Student: Which surface of the target does this nanobody cover? The target is a cation transporter from Desulfovibrio, possibly just one domain of it.

Target: MNTLHLLRYVRSFVDGRVRIRHPALRNGSVAALAETRLKAIAGVNAVECNPISGSVLILYDSKAIPKERLFAIGEAWAVYLDKVRGGKPADVPEF

Starting nanobody: QVQLVESGGGLVQAGDSLTLSCAASGRTFSIKIMGWFRQHPGKEREFVASIIWIFGITYYADSVKGRFTISRDDVKNMVYLQMNSLKPEDTAVYYCAAATRPGSPYLAGDYDYWGQGTQVTVSS

This is the structural model for those sequences.
Amino acid sequence: MNTLHLLRYVRSFVDGRVRIRHPALRNGSVAALAETRLKAIAGVNAVECNPISGSVLILYDSKAIPKERLFAIGEAWAVYLDKVRGGKPADVPEF
Amino acid sequence: QVQLVESGGGLVQAGDSLTLSCAASGRTFSIKIMGWFRQHPGKEREFVASIIWIFGITYYADSVKGRFTISRDDVKNMVYLQMNSLKPEDTAVYYCAAATRPGSPYLAGDYDYWGQGTQVTVSS
């Protein structure tokens, strides 16, 4: 029954393409970490971070990543980024 | 600025099916979660089902799992509740609700817009 964090940050979504904007992604080190880790997920085809805006564009194979898994990944990253934004200890999500 | 109108309620017999509809109007682009709640006579409103609008992910109360299906039509801004294998215990006023802020899909207090309700009565 937890509050859903991801919905605050989704800017656009269609099958195979999602764009997120989060203030923590304006830190270049945070953006680089997110880019590296998200690219490593099976079924993710491209990850493009823009640290100026704090956005990330993710292209993915929707047959390999069903919507429930995509939502779970996005929620874990939203929680992580919220903790980083707040200056709190946070474990990098693993998938 | 979101208006919700339920329809499709009525009197049916146990075992019957019924489809409820909820039409959303106004600033519908702001909707994050749509839900159905119901209120039995003399009781508090209880969660039935919800759908996260952008992803289409659904949640159900245990009492309706396998019998009820929530769905959406994002072109028409409609949410539906297909109710199968209805029981007298399902008798209630059913409310459509919308959340325009991130929150729990289960908690009535996290929904900021509500319809007026539609009566469903299931006789044995």

Tutor: A largely hydrophobic patch including the target's Leu4, Leu6, Leu7, Val10, Phe13 and Phe71, along with the charged Arg8, Lys67 and Glu68. All three of the nanobody's CDR loops reach it. Its numbering is sequential along the chain, not an antibody scheme. Every structure and outcome here is computed, not measured.

Student: Are Phe55→Leu and Gly56→Arg, together in CDR2, harmful or helpful?

Tutor: Harmful, the prediction says, so the starting design stays. Phe55 lies against the target's Leu6, Leu7, Val10, Phe13 and Phe71, and the backbone of Gly56 hydrogen-bonds to target Lys67. The variant has no reliable pose. Leucine may fill the patch less well, or arginine may repel the lysine.

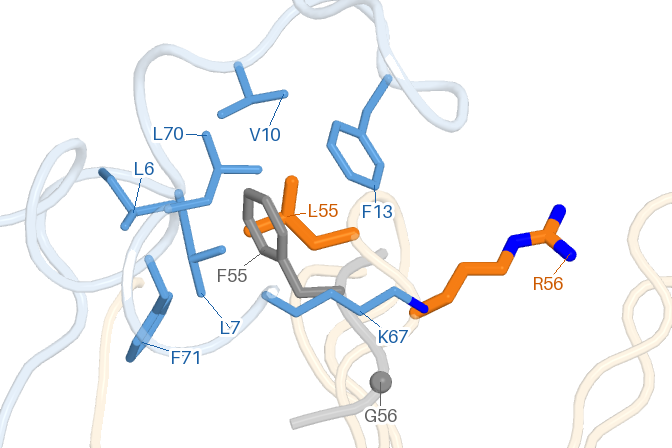
Phe55→Leu and Gly56→Arg, with old side chains gray, new ones orange and target residues blue, including Leu7, Phe13, Lys67 and Phe71. Here and below, any dashes link polar atoms that lie close in one sampled model; the discussion ignores those that don't recur across predictions.

Student: Give me a call on Ile52→Tyr with Pro105→Thr: keep, cut, or indifferent?

Tutor: Cut; predicted binding worsens. Ile52 in CDR2 touches the target's Leu4 and Leu7, and Pro105 in CDR3 also meets Leu4. Their replacements can't be placed with confidence. Both add a hydroxyl beside leucines, which plausibly suits this surface poorly.

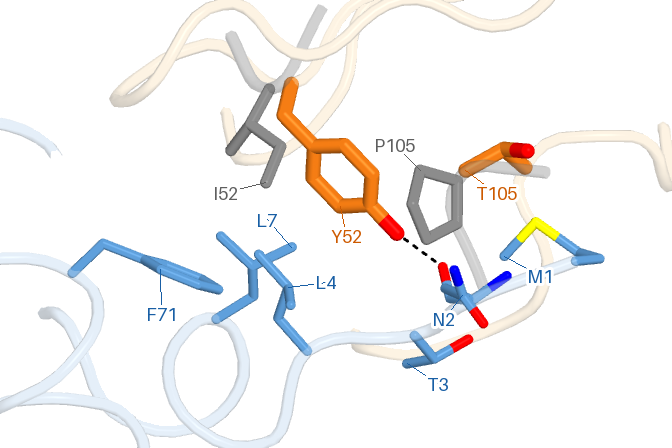
Ile52→Tyr and Pro105→Thr, with target Leu4, Leu7 and Phe71.

Student: Should I prioritize Ile54→Phe with Gly103→Thr when choosing binders to make?

Tutor: Yes; predicted binding rises, making this the best design so far. Phe54 in CDR2 keeps isoleucine's contact with target Phe13, now ring against ring. In CDR3, Gly103 only grazes the target, whereas Thr103 forms a main-chain hydrogen bond with the backbone of target Leu4. Binder Tyr106 picks up target Asn2, though Ile52 loses target Leu4, and Gly56 and Ile57 lose target Lys67. Either edit could be responsible for the gain.

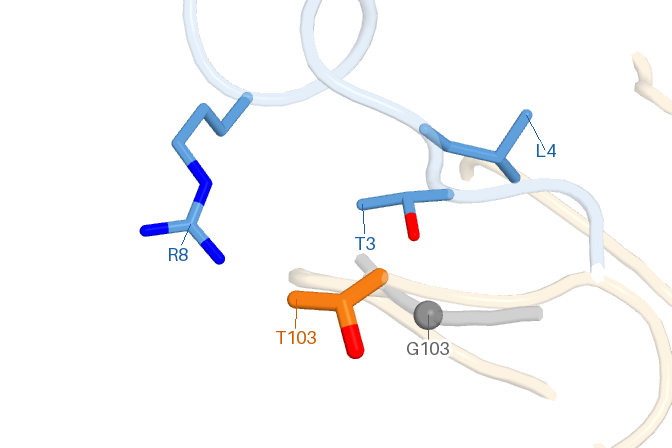
Gly103→Thr, with target Thr3, Leu4 and Arg8.

Student: Do Phe55→Tyr and Ser104→Tyr make the association less stable?

Tutor: Yes, much less stable in the model, so neither stays. Phe55 sits among the target's Leu6, Leu7, Phe13, Leu70 and Phe71, while Ser104 in CDR3 only brushes target Asn2 and Leu4. No trustworthy pose emerges. Burying a hydroxyl at 55 could be costly, as could the bulk at 104.

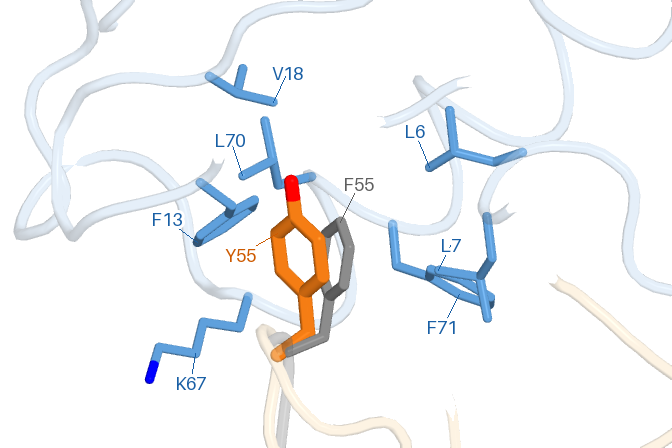
Phe55→Tyr laid onto the earlier design's pose, with target Leu6, Leu7, Phe13 and Phe71.

Student: Is Phe54→Ser with Thr103→Gly harmful or helpful?

Tutor: Very harmful, by the prediction, and both are dropped. Phe54 covers target Phe13 and Thr103 bonds to target Leu4, but the variant's placement is uncertain. Since the starting design manages with Gly103, I suspect the small, polar serine more.

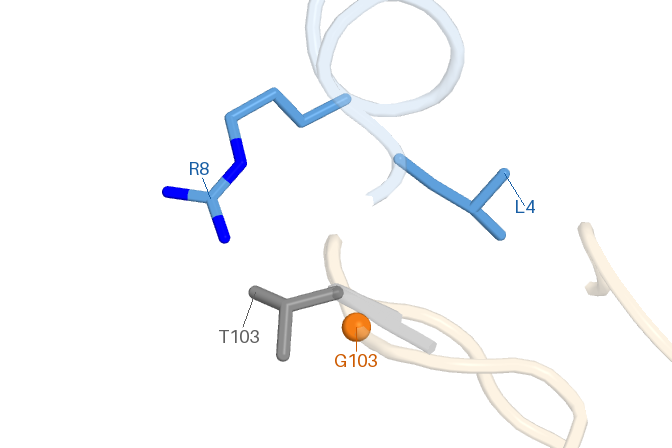
Thr103→Gly laid onto the earlier design's pose, with target Leu4 and Arg8.

Student: Keep, cut, or indifferent on Tyr59→Trp with Ser104→Trp?

Tutor: Cut; modelled binding worsens sharply, with no dependable pose. Tyr59 in CDR2 and Ser104 only skim the target around Asn2 and Leu4, so lost contacts don't explain it. Two tryptophans may be too much for this edge.

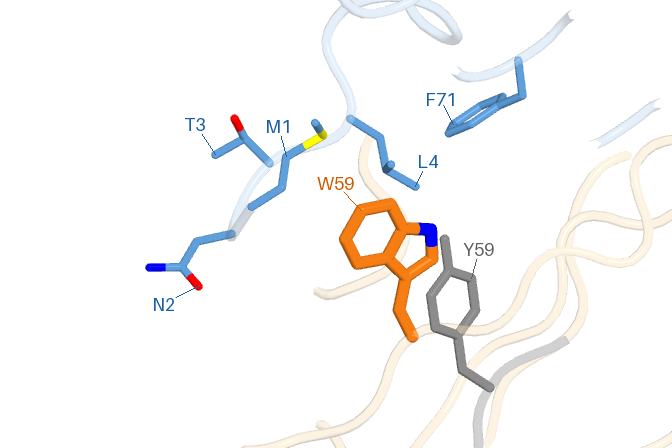
Tyr59→Trp and Ser104→Trp, with target Asn2, Leu4 and Phe71.

Student: Does Phe55→Trp with Thr103→Val deserve priority?

Tutor: No; predicted binding falls steeply, and the model can't settle on a complex. Tryptophan is hydrophobic, but may not fit where Phe55 nestles between the target's leucines and phenylalanines. Valine could in principle keep Thr103's main-chain bond to target Leu4, although this pair doesn't clear it of blame.

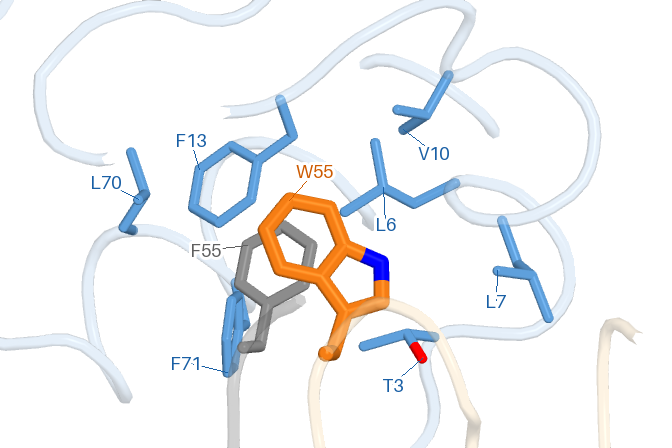
Phe55→Trp, with target Leu6, Leu7, Phe13 and Phe71.

Student: Is the association less stable with Ile52→Phe and Phe54→Trp?

Tutor: Yes, far less stable, as computed, so both go. Ile52 rests on the target's Leu7 and Phe71, and Phe54 on target Phe13. Enlarging both leaves the pose unresolved, perhaps through crowding. That makes two different rings at 52 in losing variants.

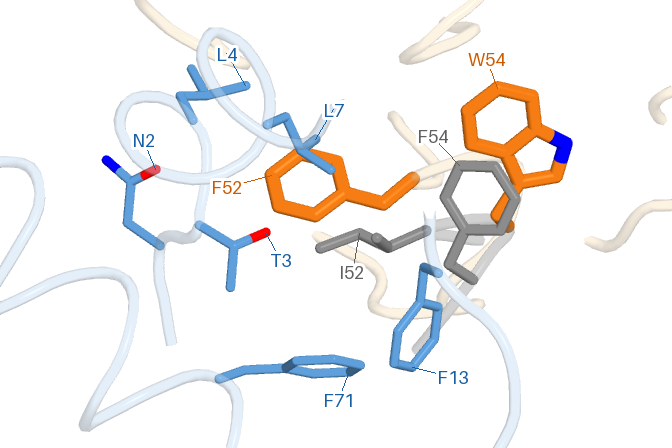
Ile52→Phe and Phe54→Trp, with target Leu7, Phe13 and Phe71.

Student: Harmful or helpful: Phe54→Arg with Arg101→Ile?

Tutor: Strongly harmful, the model suggests, and neither is kept. Arg101 in CDR3 hardly reaches target Arg8, so it has little contact to lose. Putting a charge where Phe54 meets target Phe13 seems the likelier trouble, but there is no credible pose to check.

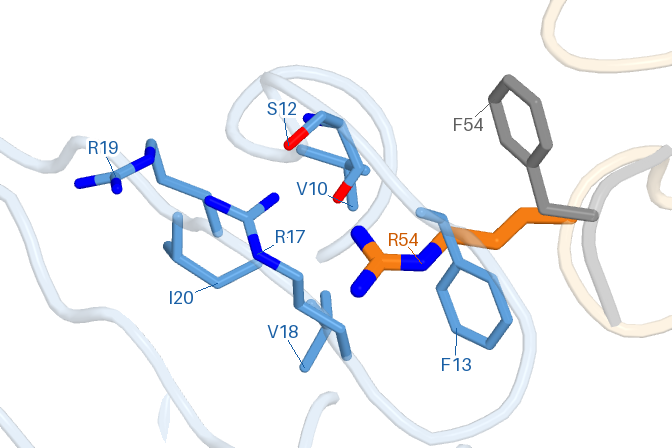
Phe54→Arg laid onto the earlier design's pose, with target Val10, Phe13 and Arg17.

Student: What's your call on Phe55→Gln with Ile57→Trp?

Tutor: Cut; expected binding is far worse, and the docking is unreliable. Glutamine would put a polar amide in Phe55's hydrophobic surroundings. Tryptophan also adds considerable bulk where Ile57 in CDR2 leans on target Phe71.

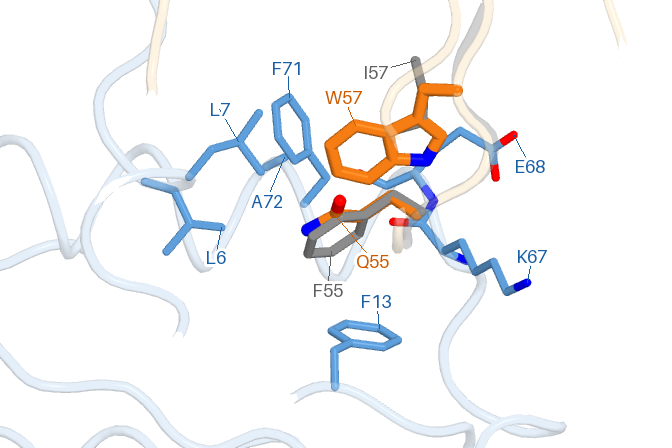
Phe55→Gln and Ile57→Trp laid onto the earlier design's pose, with target Leu7, Phe13, Glu68 and Phe71.

Student: Should I prioritize Lys32→Arg with Asp110→Ser?

Tutor: Yes; computed binding rises, and this becomes the best design so far. Lys32 in CDR1 lies on target Leu7 and hydrogen-bonds to its backbone. Arg32 does both and also bonds to the backbone of target Val10, despite coming near the like-charged target Arg11. Arginine's branched tip can donate several hydrogen bonds, which may help. Position 110 in CDR3 has no lasting target contact either way. Binder Phe54 gains target Val10 and binder Leu107 gains target Met1, while Tyr106 lets go of target Asn2.

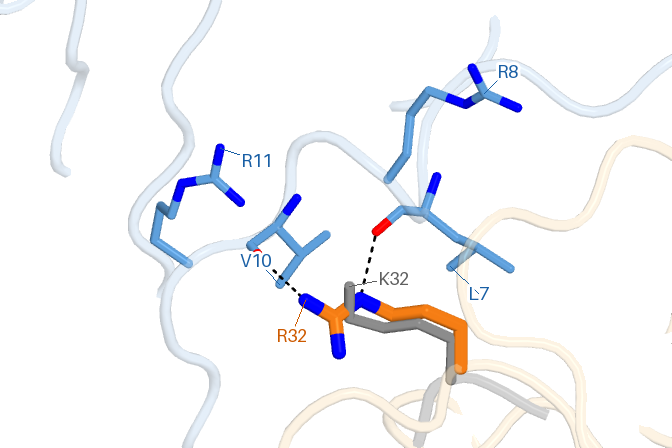
Lys32→Arg, with target Leu7, Arg8, Val10 and Arg11.

Student: Do Ile52→Leu and Gly56→Asp make the association less stable?

Tutor: No, it is predicted to become more stable, so both carry forward. Leu52 keeps the contacts with the target's Leu7 and Phe71. Gly56 has no consistent partner by now, whereas Asp56 forms a salt bridge with target Lys67, a plausible source of the gain. The backbones of Phe54 and Pro102 also gain hydrogen bonds, to target Lys67 and Arg8 respectively. Binder Pro102 loses target Leu7, and Leu107 loses target Met1.

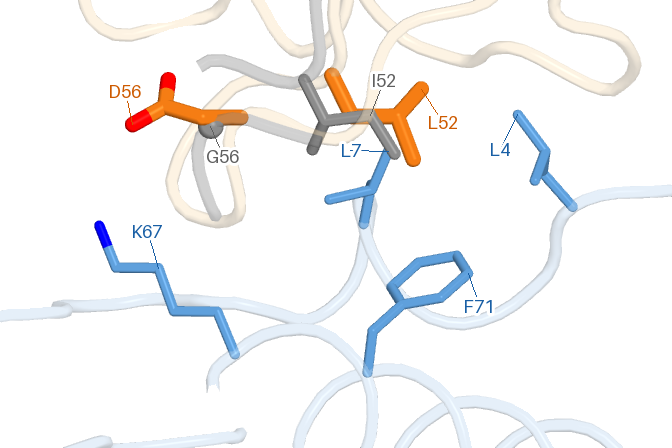
Ile52→Leu and Gly56→Asp, with target Leu4, Leu7, Lys67 and Phe71.

Student: Are Arg101→Leu and Thr103→Ser harmful or helpful?

Tutor: Helpful, going by the prediction, and they join the best design so far. Arg101 now lies against target Arg8 and hydrogen-bonds to it through its own backbone, bringing two positive charges close. Leu101 keeps the packing and the bond, presumably without that repulsion. Ser103 retains the main-chain bond to target Leu4.

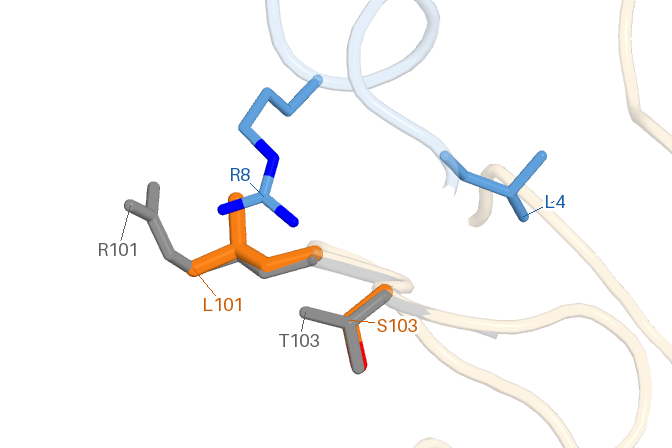
Thr103→Ser and Arg101→Leu, with target Leu4 and Arg8.

Student: Keep, cut, or indifferent on Leu52→Val with Leu101→Arg?

Tutor: Cut; modelled binding worsens. Leu52 spans the target's Leu4, Leu7 and Phe71, but the shorter valine reaches only Leu7. Arg101 brings back the like charge beside target Arg8. Binder Ile33 and Pro102 gain target Leu7, while Pro102 loses target Leu4. Thinner packing and repulsion could both contribute.

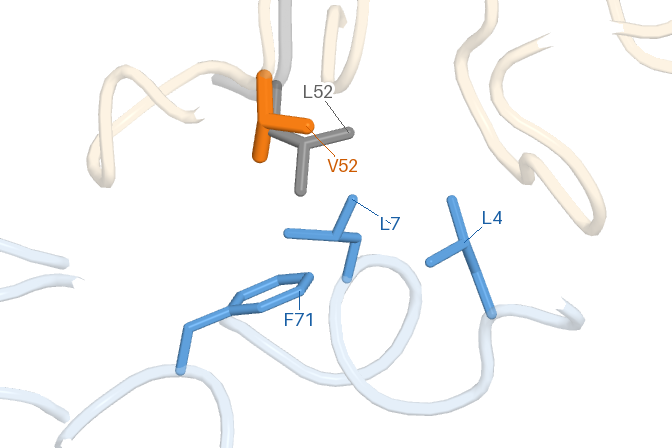
Leu52→Val, with target Leu4, Leu7 and Phe71.

Student: Would you prioritize Phe55→Tyr with Leu101→Met?

Tutor: No; predicted binding drops a long way, with no convincing pose. Methionine stays uncharged where Leu101 meets target Arg8, so it looks the milder edit. Tyr55 has now fared badly with two different partners, suggesting that its hydroxyl is unwelcome in the hydrophobic patch.

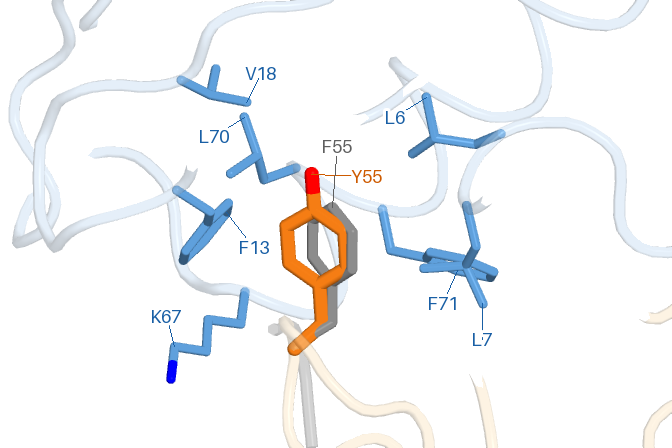
Phe55→Tyr laid onto the earlier design's pose, with target Leu6, Leu7, Phe13 and Phe71.

Student: Do Arg32→Lys and Phe54→Arg make the association less stable?

Tutor: Yes, much less stable in the prediction, so both are discarded. Arg32 bonds to the target's backbone at Leu7 and Val10, and Phe54 covers target Val10 and Phe13. The new arrangement is uncertain. Earlier designs accommodate Lys32, whereas both variants with Arg54 do poorly, so I suspect the charge at 54.

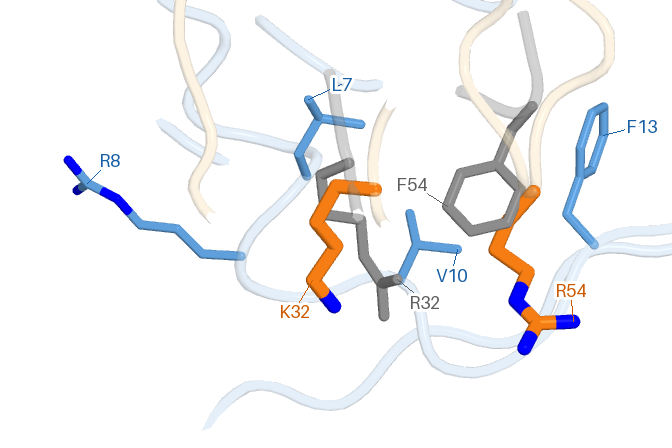
Arg32→Lys and Phe54→Arg, with target Leu7, Val10 and Phe13.

Student: Which design is best overall?

Tutor: The one reached with Arg101→Leu and Thr103→Ser. It differs from the start by Lys32→Arg, Ile52→Leu, Ile54→Phe, Gly56→Asp, Arg101→Leu, Gly103→Ser and Asp110→Ser. It is predicted to bind far better, with a confidently modelled interface.

Final nanobody: QVQLVESGGGLVQAGDSLTLSCAASGRTFSIRIMGWFRQHPGKEREFVASILWFFDITYYADSVKGRFTISRDDVKNMVYLQMNSLKPEDTAVYYCAAATLPSSPYLAGSYDYWGQGTQVTVSS

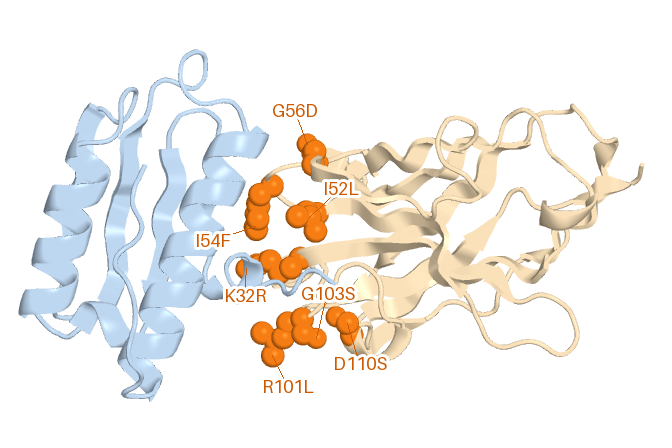
The whole final complex, with the target pale blue, the binder pale orange and side chains that differ from the start as orange spheres.

Student: So what does this target want from a binder?

Tutor: The predictions favor a closely fitted hydrophobic core in CDR2: Phe55 among the target's leucines and phenylalanines, Phe54 on target Val10 and Phe13, and medium aliphatic side chains, Leu52 and Ile57, against target Phe71.

Around that core, they favor Arg32 bonding to the target's backbone, an acid at 56 facing target Lys67, and an uncharged leucine at 101 beside target Arg8. Binder Pro102, Ser103 and Pro105 hold target Leu4, with the small residue at 103 bonding through its main chain.

They argue against replacing Phe55, against polar or charged side chains at 54, against rings at 52 or 104, and against positive charge at 56 or 101. Because the edits all come in pairs, each single-position preference remains an inference.